# Refining a minibinder against an AMP-binding enzyme domain

The starting design is a helical minibinder of 82 residues, lying against a loop-rich surface of its target, an AMP-binding enzyme C-terminal domain-containing protein. Every structure and binding outcome here is a computed prediction, not a measurement.

Target sequence: MGRGKDMIISGGLNVYPKEVEDVMDNMEIVKESAVVAAPHPDFGEAVVAVVVKSRSAEKMDDEEFKKKIVAECKKELANYKIPKKVFVLKELPRNAMGKVQKKQLRDEYKNLFAEK

Starting design: SREQARLLALFAEYLPPADWAELQRRLSPRALARYARIVVENGERAASNTAGLSEDDAYMVPYLNEDAIVRRFVERYLRAQQ

Modelled complex:
């Protein structure tokens, strides 16, 4: 389980990024993933997934890829843990030590669900 | 709005006060009212029918259908409609 700072609270329910990441990372079409919270006006925080295609999925359409990610999550996870939004990236942001920079991702998506 | 207030009042009618208070702490009035409208309009099918819903509602409905307090509301409301 992740620590409290990495934990997502969506609609008052705890979502641990590693649990969601493990589901996606076990898929043959996924090279790696990161799950972060984004502020959401209705839920407080929403689950956001950032996913990198494996070589076997390199030529797959992004929308088809996202649908497969969500479908797999629906098979394995309670609905409140399913990513509300999935982004496909070429690579995850990492520091010099190779650690995924989740703060950078949270900063990038902080206004994703903001009301216009 | 008056429609939002009417829909929210359904939660107060069919849930114990402590349960309703907890939902209000966890979710926006807007989300709760949208969910209640879907239950009122679709009844039992709300649990399994996301066809024709907006993207936001199609995400929200399965999410809330699994919430223990929300399930209690739906069960009590639907029983009363029989």
């Amino acid at each position: 389980m992740g620590r409290g700072k990495d934990m997502i609270i969506s609609g008052g329910l705890n979502v641990y990024p590693k649990e969601v990441e493990d589901v996606m990372d076990n898929m043959e079409i996924v090279k790696e993933s990161a799950v972060v919270a984004a502020p959401h006006p209705d839920f407080g925080e929403a689950v956001v997934a950032v996913v990198v295609k494996s070589r076997s999925a390199e030529k797959m359409d992004d929308e088809e890829f996202k649908k497969k990610i969500v479908a797999e999550c629906k098979k394995e996870l309670a609905n409140y843990k399913i990513p509300k939004k999935v982004f496909v990236l070429k690579e995850l942001p990492r520091n010099a030590m190779g650690k995924v920079q989740k703060k950078q991702l949270r900063d990038e998506y902080k206004n994703l669900f903001a009301e216009k | 709005s008056r429609e939002q207030a009417r829909l929210l009042a359904l939660f107060a009618e069919y849930l114990p006060p402590a349960d309703w208070a907890e939902l209000q702490r966890r979710l926006s009035p807007r989300a709760l009212a949208r969910y209640a409208r879907i239950v009122v309009e679709n009844g039992e099918r709300a649990a399994s029918n996301t066809a024709g819903l907006s993207e936001d509602d199609a995400y929200m409905v399965p999410y809330l259908n699994e919430d223990a307090i929300v399930r209690r509301f739906v069960e009590r409301y639907l029983r009363a409609q029989q």

The binder's stretch from R26 to R34 runs past target G11, G12 and L13 and gathers around target D42. Its fifth helix meets target F43, N79, Y80 and K84. Each trial mutates the incumbent, the best design so far. Residues belong to the binder unless marked as the target's.

## Trial 1: A31→L

A31, in the third helix, rests against target D42. With leucine, predicted binding is improved, and the variant becomes the incumbent. L31 also reaches target F43, while R34 loses its salt bridge to target D42 and M60 leaves target F43. The larger hydrophobic side chain probably covers the aromatic ring well enough to outweigh those losses.

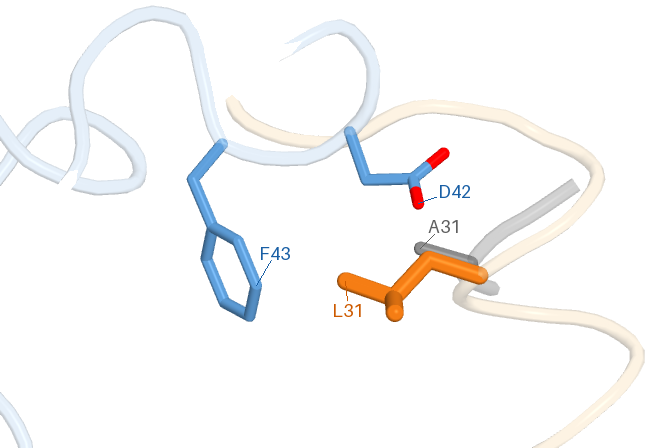
A31→L beside target D42 and F43, with the old side chain gray, the new one orange and target residues blue. Throughout, dashed lines are the polar contacts of just the one model drawn; the description keeps to bonds found in a majority of the models.

## Trial 2: Y63→F

Y63, in the fifth helix, lies against target F43 and Y80 and hydrogen-bonds to target S10 and the backbone of target S10 and G11. The mutation is predicted to stabilize the complex and is kept. F63 gives up the hydrogen bonds, retains its aromatic neighbors and fits against target G11. Burying the hydroxyl may have cost more than its bonds repaid.

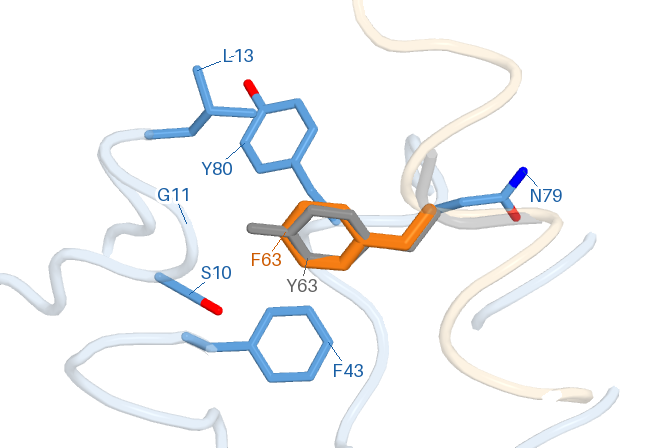
Y63→F among target S10, G11, L13, F43, N79 and Y80.

## Trial 3: A47→P

A47 sits in the fourth helix, with no lasting contact to the target. Predicted binding is sharply reduced, so alanine stays. P47 makes no lasting contact either. Proline lacks the backbone NH that a helix needs, so it may distort the binder's fold.

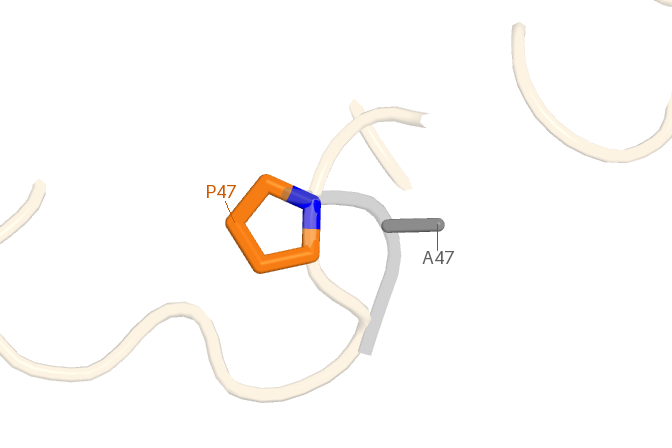
A47→P, with no target residue near enough to draw.

## Trial 4: E66→D

E66, in the fifth helix, lies along target N79 and hydrogen-bonds to its side chain and backbone. Aspartate is expected to reduce affinity greatly, and the incumbent stands.

D66 still bonds to the side chain of target N79, but its backbone partner becomes target Y80. R26 loses target G11 and L27 loses target F43, while R30 gains target P41 and R34 regains target D42. The shorter side chain may pull the binder out of position.

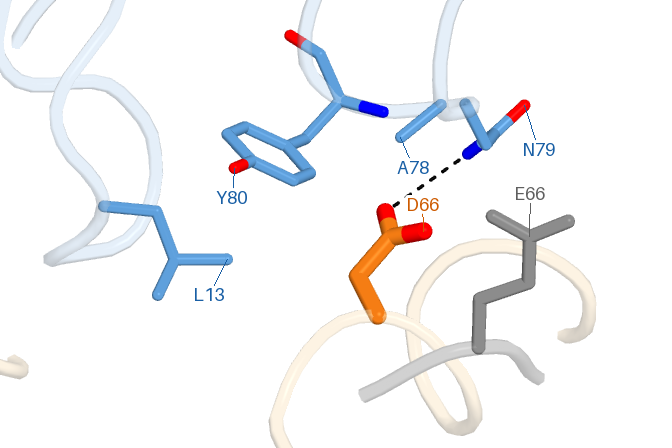
E66→D near target L13, A78, N79 and Y80.

## Trial 5: L31→M

L31 touches target D42 and F43. Methionine is predicted to destabilize the complex severely and is dropped. M31 has the same partners, though L27 parts from target F43 and R34 again pairs with target D42. These contacts hardly explain so large a loss; perhaps branched leucine fits better than a flexible chain.

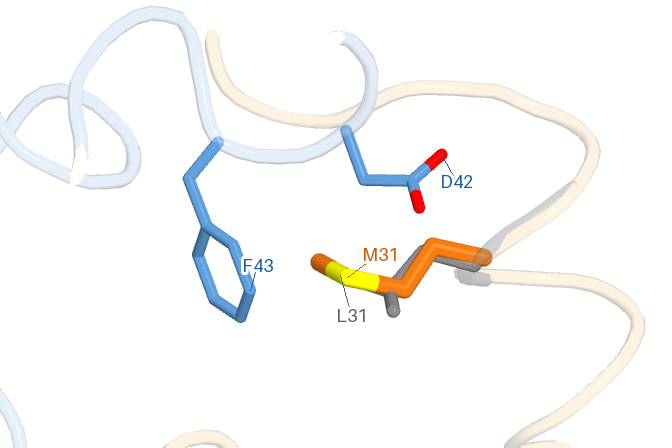
L31→M beside target D42 and F43.

## Trial 6: D56→Y + D67→E

D56, in the fifth helix, forms a salt bridge with target K84, and loop residue D67 just grazes target L13. Predicted binding is greatly reduced, and neither mutation is kept. The variant has no reliable placement on the target. Losing the charge pair is a plausible cause, but the mutations' effects cannot be separated.

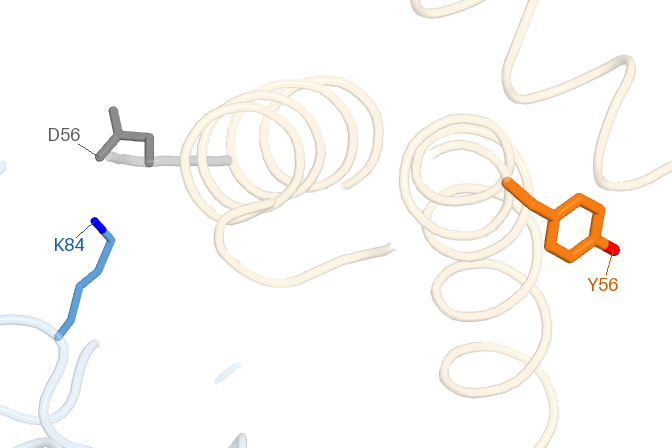
D56→Y near target K84, with the variant laid onto the incumbent's pose.

## Trial 7: F63→V

F63 nestles against target G11, F43 and Y80. Valine is expected to reduce affinity, so phenylalanine remains. V63 touches target N79 and Y80 but misses target G11 and F43, and L27 also loses target G11. Valine seems too short to fill the site.

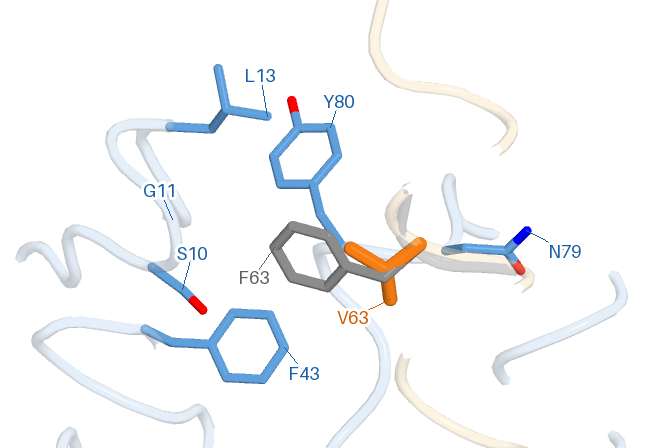
F63→V among target S10, G11, L13, F43, N79 and Y80.

## Trial 8: F63→W

Tryptophan replaces the same ring between target G11, F43 and Y80. Predicted binding is essentially unchanged, and the incumbent keeps its place. W63 preserves those contacts and adds target S10 and L13. The site apparently accepts a larger aromatic group without rewarding the extra contact.

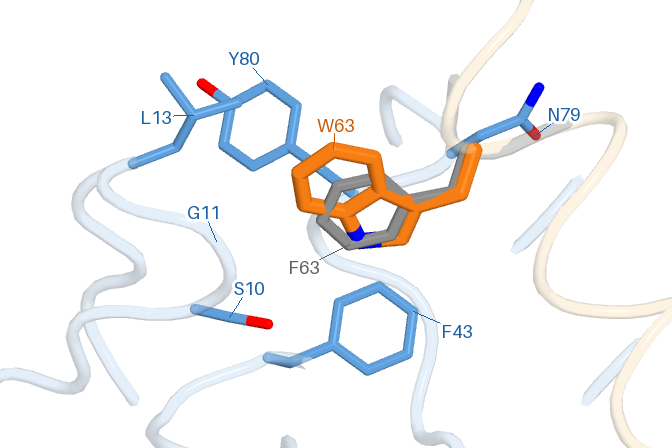
F63→W among target S10, G11, L13, F43, N79 and Y80.

## Trial 9: S28→R

S28, in the loop before the third helix, hydrogen-bonds to target D42 through its hydroxyl and also backbone to backbone. Arginine is predicted to destabilize the complex strongly and is discarded. No dependable binding arrangement emerges. Although its charge complements aspartate, arginine is probably too bulky for so close an approach.

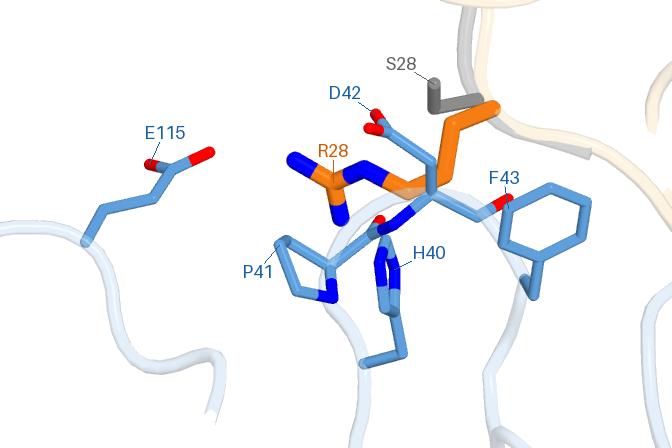
S28→R overlaid on the incumbent's pose, near target H40, P41, D42, F43 and E115.

## Trial 10: P16→E + R45→G

Neither P16, in a loop, nor R45, in the fourth helix, touches the target consistently. Together the mutations are expected to enhance affinity, and both join the incumbent. The new residues also lack steady partners on the target, so contacts do not explain the gain. An effect on the binder's shape or charge is possible, and neither mutation can be credited alone.

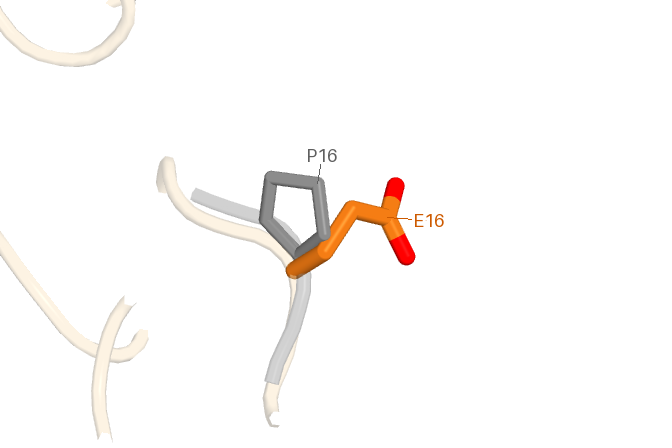
P16→E, with no target residue close enough to show.

## Trial 11: R26→L

R26, ending the second helix, lies along target G11, G12 and L13 and hydrogen-bonds to the backbone of target G11. With leucine, predicted binding is steeply reduced, so arginine stays. The variant's position on the target is uncertain. Leucine's side chain is shorter and cannot donate that bond, which may explain the loss.

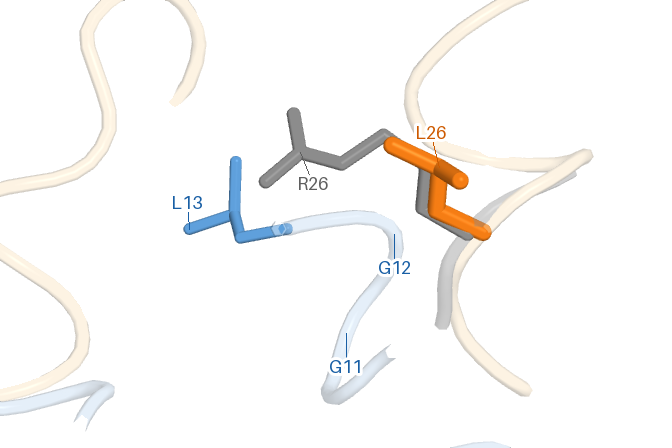
R26→L overlaid on the incumbent's pose, beside target G11, G12 and L13.

## Trial 12: E66→L

E66 holds target N79 through side-chain and backbone hydrogen bonds. A large reduction in affinity is expected, and leucine is set aside. The complex cannot be modelled with confidence. Taken with the aspartate result, this suggests that the position needs glutamate's length as well as its polar tip.

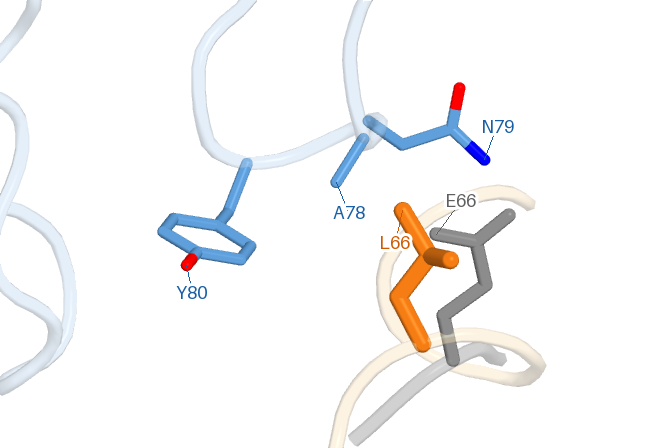
E66→L overlaid on the incumbent's pose, near target A78, N79 and Y80.

## Trial 13: Y59→N + F63→I

Y59, in the fifth helix, leans on target F43 and K84 and hydrogen-bonds to the backbone of target I82. F63 in this incumbent touches target S10, G11, F43 and Y80. The pair is predicted to destabilize the complex greatly and is not kept.

N59 has no stable partner on the target, while I63 meets target F43, N79 and Y80. L64 gains target F43, but R26, L27 and R30 each lose some packing. Removing both rings probably hollows out the interface, though each mutation's share is unknown.

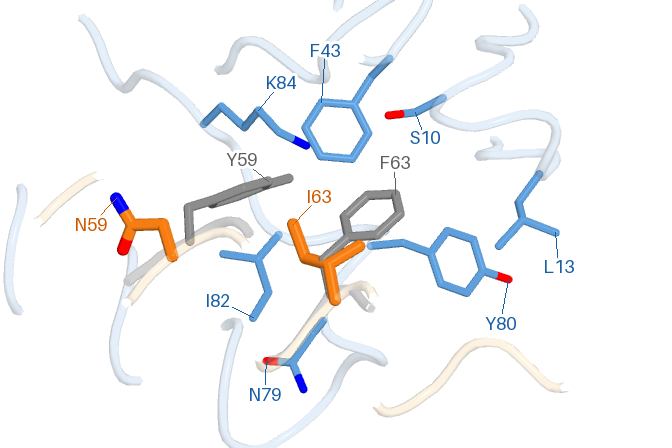
Y59→N + F63→I among target S10, L13, F43, N79, Y80, I82 and K84.

## Trial 14: R26→Q

R26 spans target G11 to L13 and bonds to the backbone there. Glutamine leaves predicted binding much reduced, and the incumbent holds. Q26 touches only target G12; R30 loses its packing against target D42, and P62 its backbone hydrogen bond to target N79. Alongside the leucine result, this suggests that arginine's reach or charge matters.

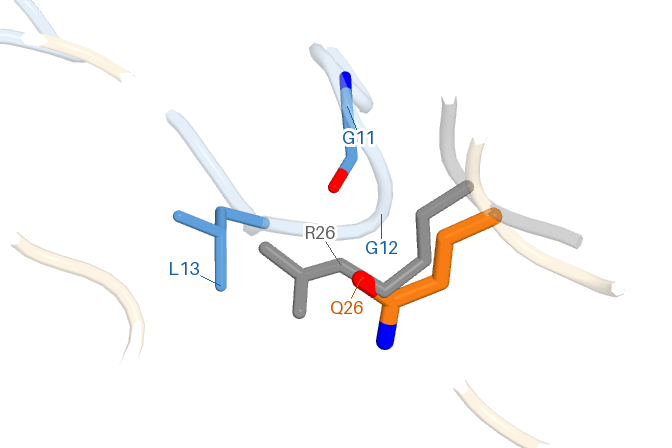
R26→Q beside target G11, G12 and L13.

## Trial 15: F63→N

F63 occupies the space bounded by target S10, G11, F43 and Y80. Asparagine is expected to reduce affinity drastically and is rejected. No trustworthy pose is found. A small polar amide is probably a poor substitute for a ring among these aromatic neighbors.

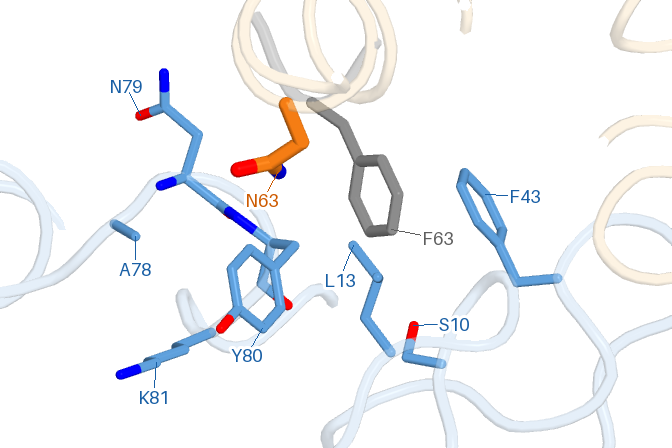
F63→N overlaid on the incumbent's pose, among target S10, L13, F43, A78, N79, Y80 and K81.

## Trial 16: L27→I + Y59→F

Loop residue L27 touches target G11 and F43, while Y59 contacts target F43 and K84 and bonds to the backbone of target I82. Predicted binding is heavily reduced, and both mutations are dropped. How the variant sits is unresolved. Isoleucine's branching near the backbone, the missing tyrosine hydroxyl, or both could be responsible.

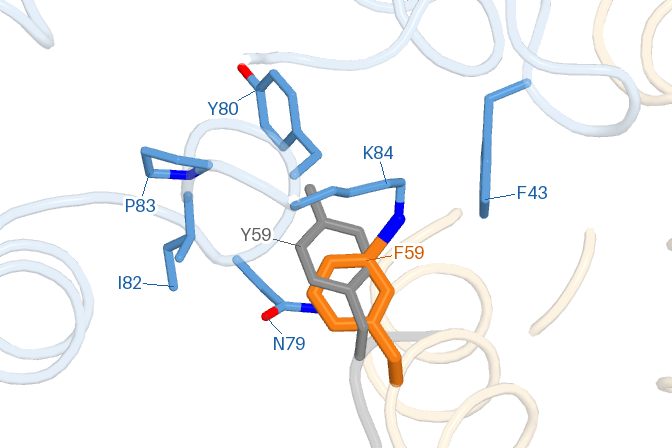
Y59→F among target F43, N79, Y80, I82, P83 and K84.

## The final design and what the target wants

The best design carries A31→L + Y63→F + P16→E + R45→G. Its predicted binding is greatly improved over the start, and its interface is modelled with confidence.

Final design: SREQARLLALFAEYLEPADWAELQRRLSPRLLARYARIVVENGEGAASNTAGLSEDDAYMVPFLNEDAIVRRFVERYLRAQQ

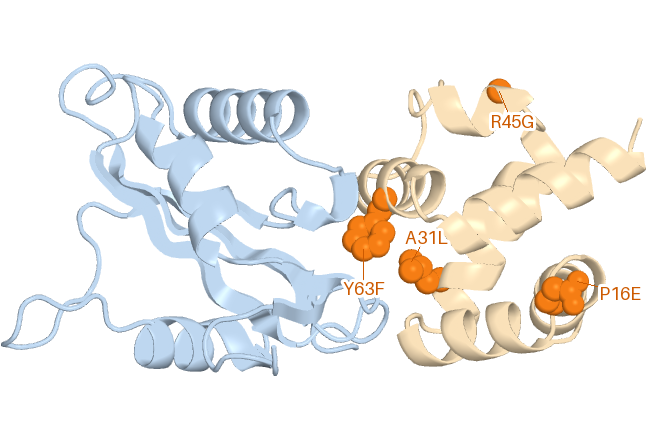
The final complex, with the target pale blue, the binder pale orange and side chains that differ from the start as orange spheres.

The predictions favor hydrophobic cover around target F43 and Y80. Position 31 does best with leucine, ahead of alanine or methionine. Position 63 prefers phenylalanine or tryptophan to tyrosine, valine or asparagine.

Around this core, they favor polar side chains of particular lengths: arginine at 26 for the backbone of target G11, serine at 28 for target D42, and glutamate at 66 for target N79. L27, Y59 and the salt bridge from D56 to target K84 also look worth keeping, though each is changed only alongside another mutation. R30, paired with target D42 and E115, and P62, against target N79, belong to the interface but are untested.

The predictions disfavor proline within the fourth helix, bulk at 28, small side chains at 63, and shorter or nonpolar replacements at 26 and 66, even ones that look chemically conservative.